# Designing a nanobody against a CGNR zinc finger protein

The target is a zinc finger CGNR domain-containing protein from Amycolatopsis. Its site combines an acidic helical surface with neighbouring loops.

Target sequence: MTWEKDRPAAAEFHRVPAPLVPVFDFVNTLDARSFGGRSTSDDLADWLGEHTEDEAALAVRLRTALRQLTEANRDGTTKNPAGFAALAAELPLEARVRGLAPVDGGCRGRLEELLASVVIATADGSWARMKTCGAPDCQWVFYDHSKPRNARWCSTAGCGNRMKTRAYRARG

Starting nanobody: QLQLVESGGGLVQAGGSMRLSCAASRNIFGFSTGWHRQAPGKQRELVAKINSGSTYYADSVKGRFTISRDNTKNTVYLQMNSLKVEDTAVYYCAAFRISGPKIYWGQGTQVTVSS

Predicted complex (target, then binder):
Amino acid sequence: MTWEKDRPAAAEFHRVPAPLVPVFDFVNTLDARSFGGRSTSDDLADWLGEHTEDEAALAVRLRTALRQLTEANRDGTTKNPAGFAALAAELPLEARVRGLAPVDGGCRGRLEELLASVVIATADGSWARMKTCGAPDCQWVFYDHSKPRNARWCSTAGCGNRMKTRAYRARG
Amino acid sequence: QLQLVESGGGLVQAGGSMRLSCAASRNIFGFSTGWHRQAPGKQRELVAKINSGSTYYADSVKGRFTISRDNTKNTVYLQMNSLKVEDTAVYYCAAFRISGPKIYWGQGTQVTVSS
Repeated sequence: MTWEKDRPAAAEFHRVPAPLVPVFDFVNTLDARSFGGRSTSDDLADWLGEHTEDEAALAVRLRTALRQLTEANRDGTTKNPAGFAALAAELPLEARVRGLAPVDGGCRGRLEELLASVVIATADGSWARMKTCGAPDCQWVFYDHSKPRNARWCSTAGCGNRMKTRAYRARG
Repeated sequence: QLQLVESGGGLVQAGGSMRLSCAASRNIFGFSTGWHRQAPGKQRELVAKINSGSTYYADSVKGRFTISRDNTKNTVYLQMNSLKVEDTAVYYCAAFRISGPKIYWGQGTQVTVSS
């Protein structure tokens, strides 16, 4: 038995609502965290598995657009990513009684499912809690559990304190 | 690419203890991680798994093995106590992203428990 059969239980690891876990994982395939001796990485190709070059390009466009939205969520703005309408036209969805379904199979269908999850999460208000960490050397996408919905850091004890310490030392 | 390198295996007497380590080539925040083992002539089996919300242990190791993870060192540990001859196997570190198809495997480390 492989742990792949236990993937739903692993979703709670990140404290992200279950419908948003695939989106959380997808946007964080770009890992820009460089603090504490970390190296940046990009696991998108591994996340996609078998895919065409067109699908890879589409995935990069989607990830970029979603990360622009999570930055906007952090900053409390409503700026839409440039070219989002053209991107969405390449990721068609079917309305169903119980939500939105992908039109395509395979890799493209998985990208369509991500967009569906974002659309539904926007409608129920939970998408606004998906945010990019405000630390320039982090930029990890996280889910804001705070009651006032105003978190700017993926961890107050981590990046929050680290940014305060950096600002203090820069004055010296 | 995430690379995993196991260490800490070797020969140990039954009843003894051993700690395995799995060093990741970069941060593993966002990965589910764990240990599998493969005894001679048997299928590879999940031994223990850890994420931030839970741990899992195979019934054969519950109470004897403890998995832990240090995200600052990008390292996963398996503490093995009260070792039995049937724990003899090659132990593999593994990691995966929740929604992606790829599983990253280490090269394995031999654990041999002598009676």

Numbering is sequential along each chain, not by antibody convention. The target's helices supply Asp25, Asp46 and Trp47, which meet the nanobody's CDR3 loop; its loops supply Asp31, Arg33 and Trp140, which meet CDR1.

All structures and binding outcomes here come from computation, not measurement. Mutations are always in the nanobody, and each design is built on and compared with the incumbent, the best so far.

## Arg26Ile and Ser99Lys

Q: Arg26 hydrogen-bonds to target Ser41 and pairs with target Asp43; Ser99 hydrogen-bonds to target Asp25, Trp47 and Arg110. Would Arg26Ile with Ser99Lys give me a better binder?

A: No, the prediction is a worse binder, with no reliable pose. Losing both sets of polar side-chain contacts probably contributes.

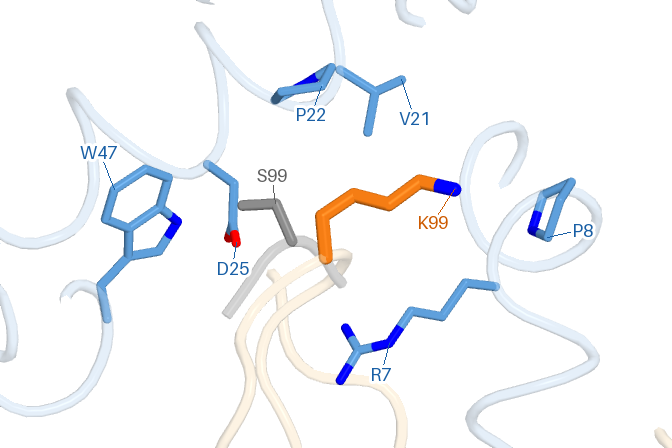
Ser99Lys overlaid on the incumbent's pose, with the old side chain gray, the new orange, and target residues including Asp25 and Trp47 blue. Throughout, dashed lines are the polar contacts of just the one model drawn; the description keeps to bonds found in a majority of the models.

## Tyr56Phe and Gly100Asn

Q: Tyr56 grazes target Met1, and Gly100 brushes target Asp25, Trp47 and Arg110. Would swapping in Tyr56Phe and Gly100Asn improve our hit?

A: No, it is a predicted setback, and the binding geometry is uncertain. Position 100 may need glycine's smallness or flexibility.

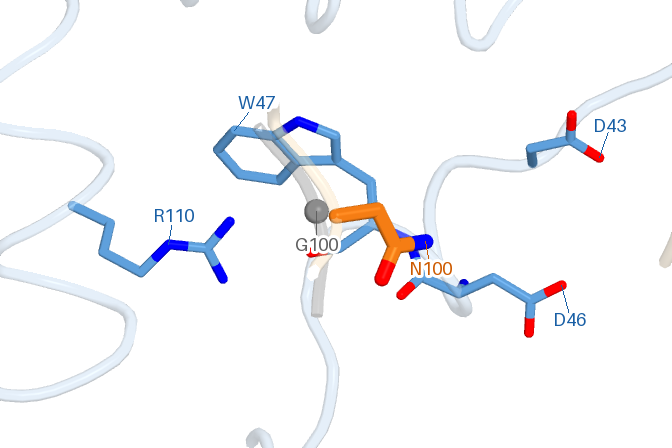
Gly100Asn overlaid on the incumbent's pose, near target Trp47 and Arg110.

## Tyr56Asp and Arg97Tyr

Q: Tyr56 grazes target Met1, while Arg97 forms salt bridges with target Asp25 and Asp43 and contacts target Asn28 and Thr29. Which way does affinity move with Tyr56Asp and Arg97Tyr?

A: Predicted affinity rises sharply, making this the incumbent. In a shifted pose, Tyr97 lies against target Asp25, Thr29, Asp43 and Trp47, hydrogen-bonding to that Asp43. Asp56 makes no lasting contact. Broad ring packing plausibly outweighs the lost salt bridges, though neither mutation is tested alone.

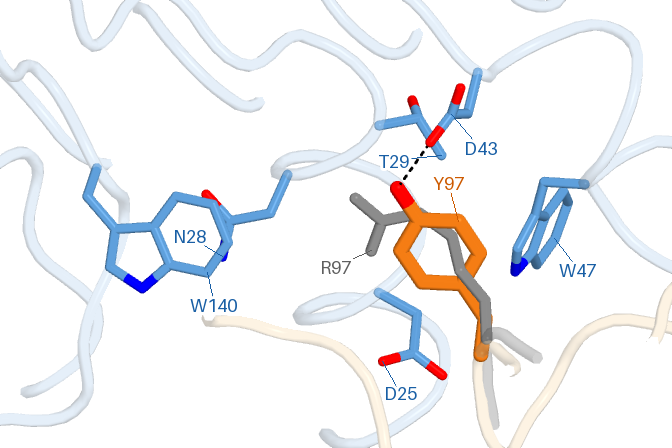
Arg97Tyr among target Asp25, Thr29, Asp43 and Trp47.

## Gly30Met and Ile103Trp

Q: Gly30 skims target His14, Asp25 and Trp140; Ile103 has no consistent partner. Is Gly30Met with Ile103Trp neutral for binding?

A: No, it is computed to be very detrimental. No convincing pose emerges, and the sparse original contacts do not explain why.

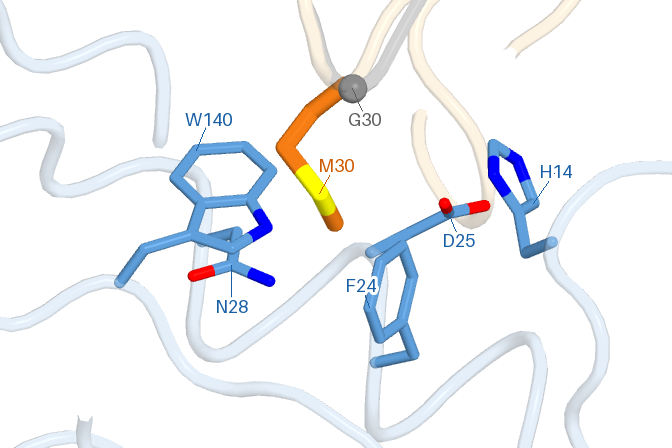
Gly30Met overlaid on the incumbent's pose, near target His14 and Trp140.

## Asn51Tyr, Ser54Arg, Phe96Leu and Ser99Arg

Q: Asn51 hydrogen-bonds to target Phe13's backbone, Ser54 brushes target Glu12 and Phe13, Phe96 lacks steady contact, and Ser99 bonds to target Asp25, Trp47 and Arg110. How do Asn51Tyr, Ser54Arg, Phe96Leu and Ser99Arg affect the bound state?

A: The modelled complex is greatly destabilised, its arrangement unclear. Arginine, like lysine, may be too long for serine's niche, but four mutations obscure the cause.

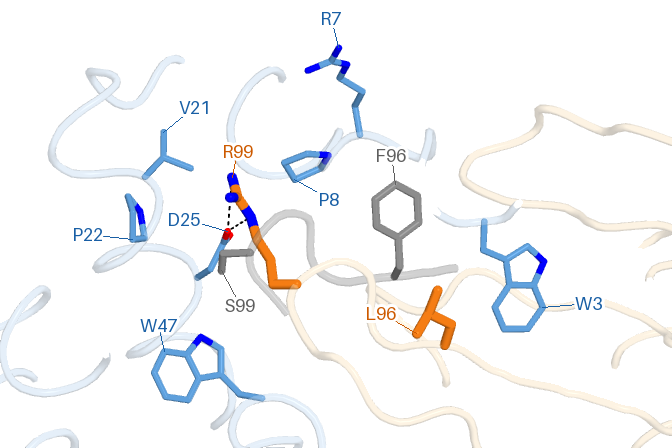
Ser99Arg and Phe96Leu with target Trp3, Asp25 and Trp47.

## Tyr97Asn and Pro101Tyr

Q: Tyr97 and Pro101 both rest against target Trp47, and Tyr97 bonds to target Asp43. Would ordering Tyr97Asn with Pro101Tyr get me a better binder?

A: No, expect a far worse one, without a trustworthy pose. Asparagine offers less packing surface, and removing proline may loosen CDR3.

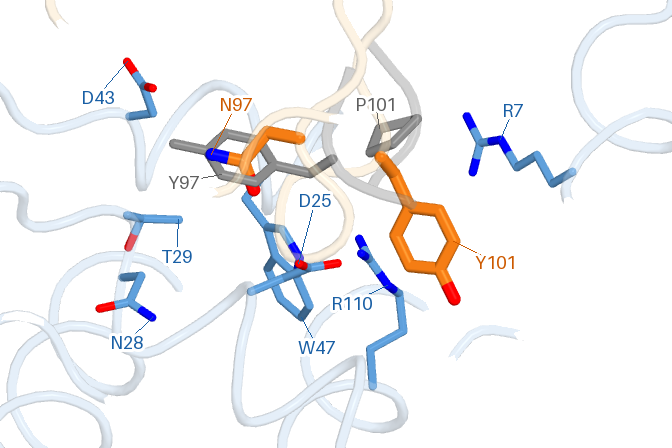
Tyr97Asn and Pro101Tyr overlaid on the incumbent's pose, near target Asp43 and Trp47.

## Tyr97Lys and Ile103Leu

Q: Tyr97 covers target Asp25, Thr29, Asp43 and Trp47, whereas Ile103 holds no steady contact. Would replacing the incumbent with the Tyr97Lys, Ile103Leu design improve our hit?

A: No, it is a large computed setback, leaving placement uncertain. Positive charge seems a poor substitute for the ring, even beside two aspartates.

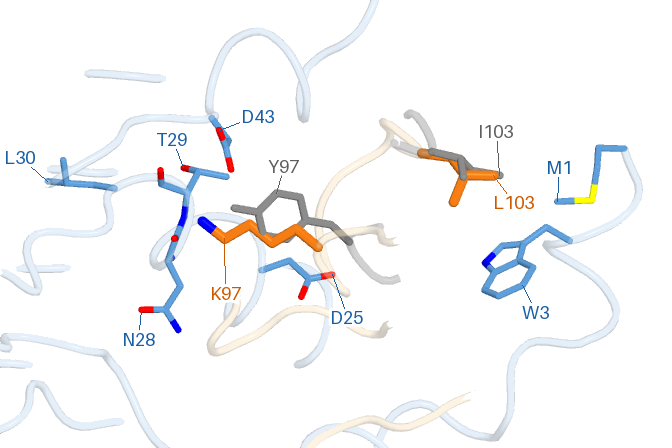
Tyr97Lys and Ile103Leu overlaid on the incumbent's pose, with target Trp3, Asp25 and Asp43.

## Phe29Leu and Gly30Gln

Q: Phe29 leans on target Arg33 and Trp140, its backbone bonding to that arginine; Gly30 skims target His14, Asp25 and Trp140. Where does affinity go with Phe29Leu and Gly30Gln?

A: Upward, in the prediction, and both are carried forward. Leu29 keeps the packing without the backbone bond. Gln30 hydrogen-bonds to target Asp31 and Arg33 and meets target Trp140. Its amide, both donor and acceptor, probably suits this mixed-charge loop.

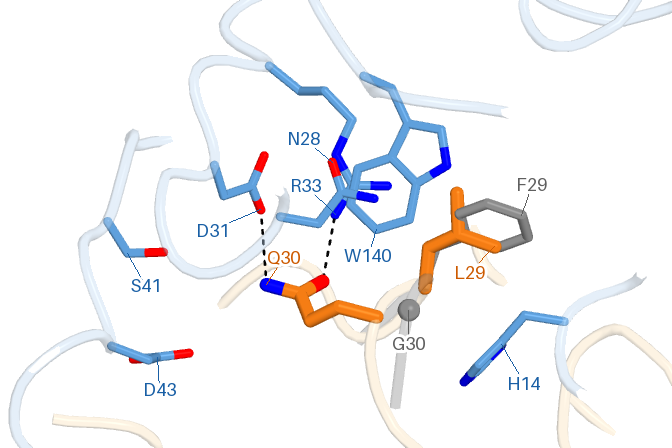
Gly30Gln and Phe29Leu beside target Asp31, Arg33 and Trp140.

## Asn51Asp and Ser52Gly

Q: Asn51 rests on target Phe13, and Ser52 just reaches target His14. Is Asn51Asp with Ser52Gly a neutral change?

A: Yes, predicted binding is about the same, so the incumbent stays. Neither new residue keeps a steady contact, suggesting the old contacts contribute little.

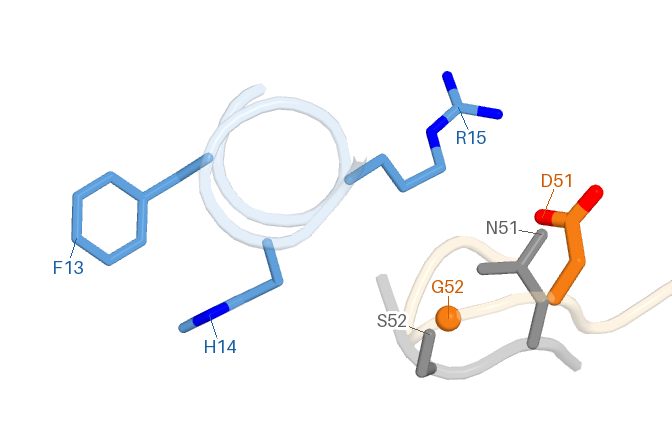
Asn51Asp and Ser52Gly with target Phe13, His14 and Arg15.

## Tyr97Asn and Lys102Arg

Q: Tyr97 sits against target Asp25, Thr29, Asp43 and Trp47; Lys102 forms a salt bridge with target Asp46. What do Tyr97Asn and Lys102Arg do to the bound state?

A: They strongly destabilise it in the model, and no dependable pose remains. Arginine preserves the charge, so the missing tyrosine is the likelier cause.

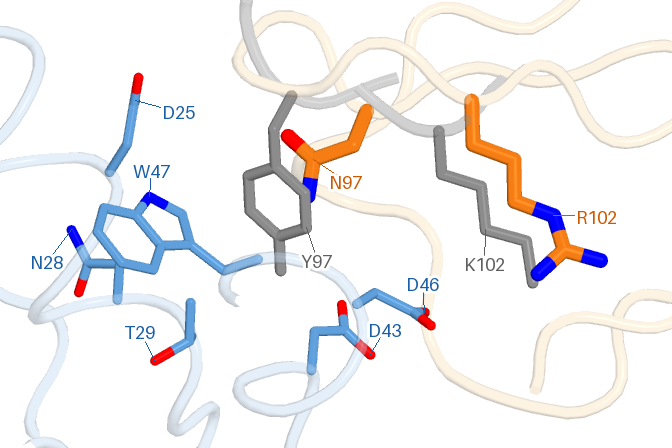
Tyr97Asn and Lys102Arg near target Asp43, Asp46 and Trp47.

## Phe31Met and Gly100Lys

Q: Phe31 lightly touches target His14 and Asp43, and Gly100's backbone now hydrogen-bonds to target Lys5. Would Phe31Met with Gly100Lys make a better binder?

A: No, a much worse one is predicted, with unresolved geometry. As with asparagine, a side chain at 100 may crowd or reshape the loop, although Phe31Met could also contribute.

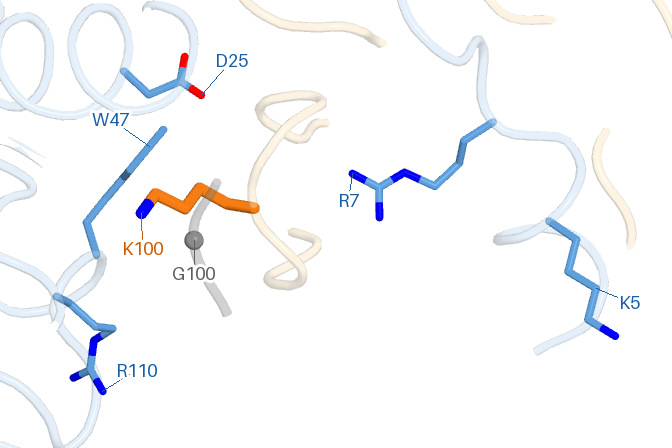
Gly100Lys with target Lys5, Arg7 and Arg110.

## Tyr97Arg and Gly100Pro

Q: Tyr97 hydrogen-bonds to target Asp43, and Gly100 to target Lys5. Would switching to Tyr97Arg and Gly100Pro improve on the incumbent?

A: No, the model shows a major setback and cannot place the nanobody reliably. The ring is lost and proline restricts the backbone; either could disrupt CDR3's fit.

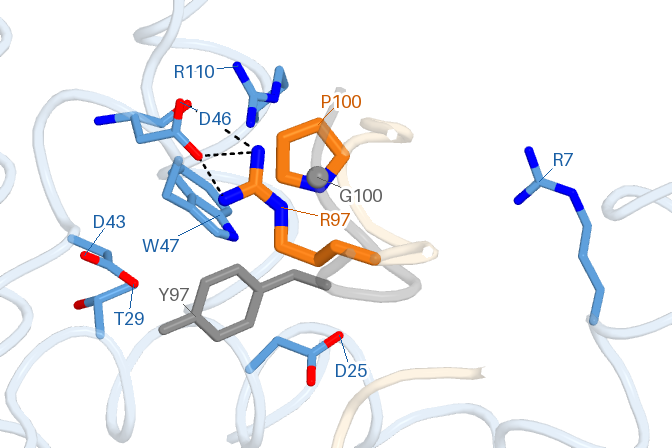
Tyr97Arg and Gly100Pro near target Asp25, Asp43 and Trp47.

## Gln30Ser and Ile98Phe

Q: Gln30 bonds to target Asp31 and Arg33, while Ile98 nestles against target Arg7, Phe13 and Val21. In which direction do Gln30Ser and Ile98Phe move affinity?

A: Computed affinity falls steeply, with no clear pose. Serine is probably too short for glutamine's bonds, and phenylalanine may overfill isoleucine's space.

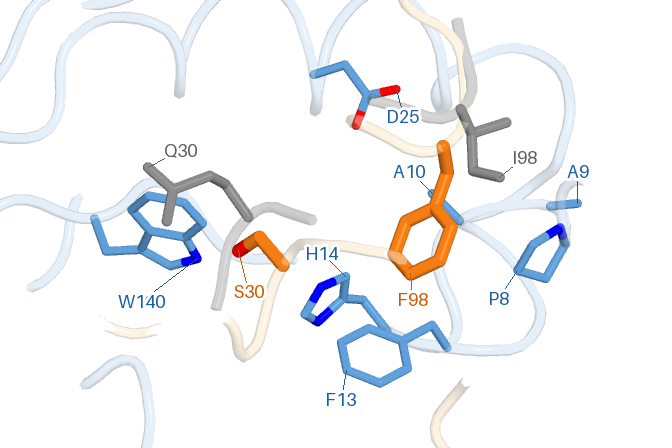
Ile98Phe and Gln30Ser with target Phe13, Asp25 and Trp140.

## Ser32Ala, Asn51Asp, Ser52Gly and Tyr104Trp

Q: Ser32 and Asn51 touch target Phe13, Ser52 grazes target His14, and Tyr104 hydrogen-bonds to target Asp46. Are Ser32Ala, Asn51Asp, Ser52Gly and Tyr104Trp together neutral?

A: No, they are predicted to be beneficial, and this becomes the incumbent. The pose shifts: Asp51 forms a salt bridge with target Arg15, and Trp104 rests on target Asp46 without the hydrogen bond. Ala32 has no steady contact, and Gly52 only slight ones. Since the mutations at 51 and 52 are neutral as a pair, the gain apparently needs Ser32Ala, Tyr104Trp or both, perhaps to bring the bridge within reach.

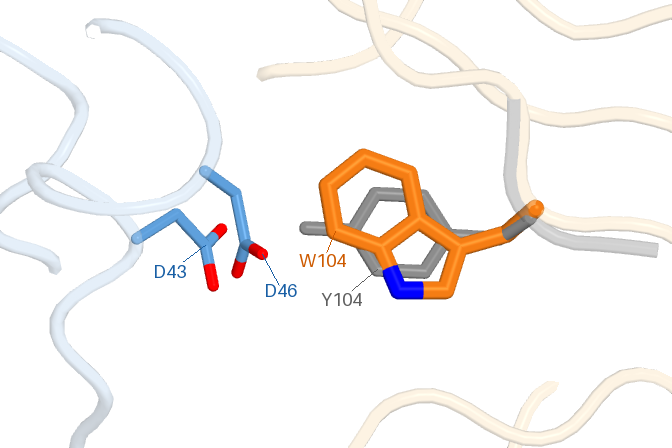
Tyr104Trp beside target Asp43 and Asp46.

## Leu29Phe, Gln30Gly, Gly52Ser and Tyr97Arg

Q: Leu29 and Gln30 meet target Trp140, Gly52 skims target Phe13 and Arg15, and Tyr97 bonds to target Asp43. How does the bound state respond to Leu29Phe, Gln30Gly, Gly52Ser and Tyr97Arg?

A: It is predicted to be severely destabilised, with no credible pose. Restoring these starting residues removes both the glutamine's amide and the tyrosine's ring, probably weakening two loops' contacts at once.

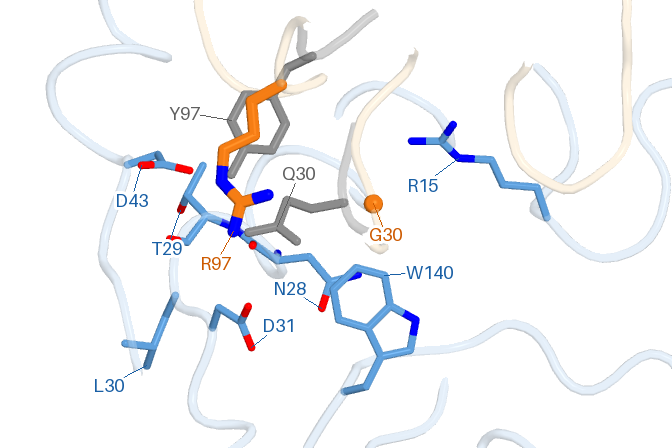
Tyr97Arg and Gln30Gly overlaid on the incumbent's pose, near target Asp31, Asp43 and Trp140.

## Gln30Trp and Asp51Trp

Q: Gln30 hydrogen-bonds to target Asp31, and Asp51 pairs with target Arg15. Would ordering Gln30Trp with Asp51Trp give me a better binder?

A: No, modelled binding is far worse. In a shifted pose, Trp30 contacts target Phe13, His14, Phe24 and Trp140, and Trp51 target Ala9 and Phe13. Binder Lys49 gains a salt bridge to target Asp6, but binder Asn27 loses target Asp31 and Arg38, and binder Leu29 loses target Trp140. The new packing apparently cannot repay the lost polar contacts and disturbed CDR1.

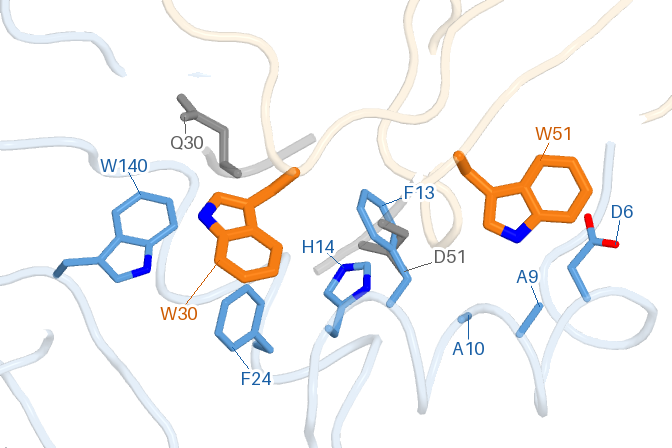
Gln30Trp and Asp51Trp among target Phe13, His14, Phe24 and Trp140.

## What this target wants

The best design carries Phe29Leu, Gly30Gln, Ser32Ala, Asn51Asp, Ser52Gly, Tyr56Asp, Arg97Tyr and Tyr104Trp. It is predicted to bind far better than the start, with a confidently modelled interface.

Final sequence: QLQLVESGGGLVQAGGSMRLSCAASRNILQFATGWHRQAPGKQRELVAKIDGGSTDYADSVKGRFTISRDNTKNTVYLQMNSLKVEDTAVYYCAAFYISGPKIWWGQGTQVTVSS

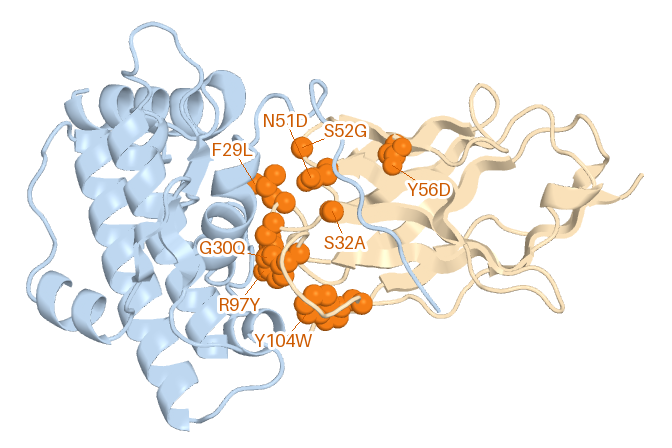
The final complex, with the target pale blue, the nanobody pale orange and mutated side chains as orange spheres.

The predictions favor an interface centred on the nanobody's CDR3: a hydrogen-bonding aromatic at 97, an aliphatic residue at 98 against target Val21, a small hydroxyl at 99 for target Asp25 and Trp47, then glycine and proline. A positive charge at 102 and an aromatic at 104 meet target Asp46.

Around that core, they favor arginine at 26 for target Asp43, amides at 27 and 30 for target Asp31, a hydrophobic residue at 29 for target Trp140, and an acid at 51 when it can reach target Arg15.

They argue against replacing the binder's Tyr97 or Gly100, long cations at 99, and tryptophans at 30 and 51, although each warning rests on combined mutations.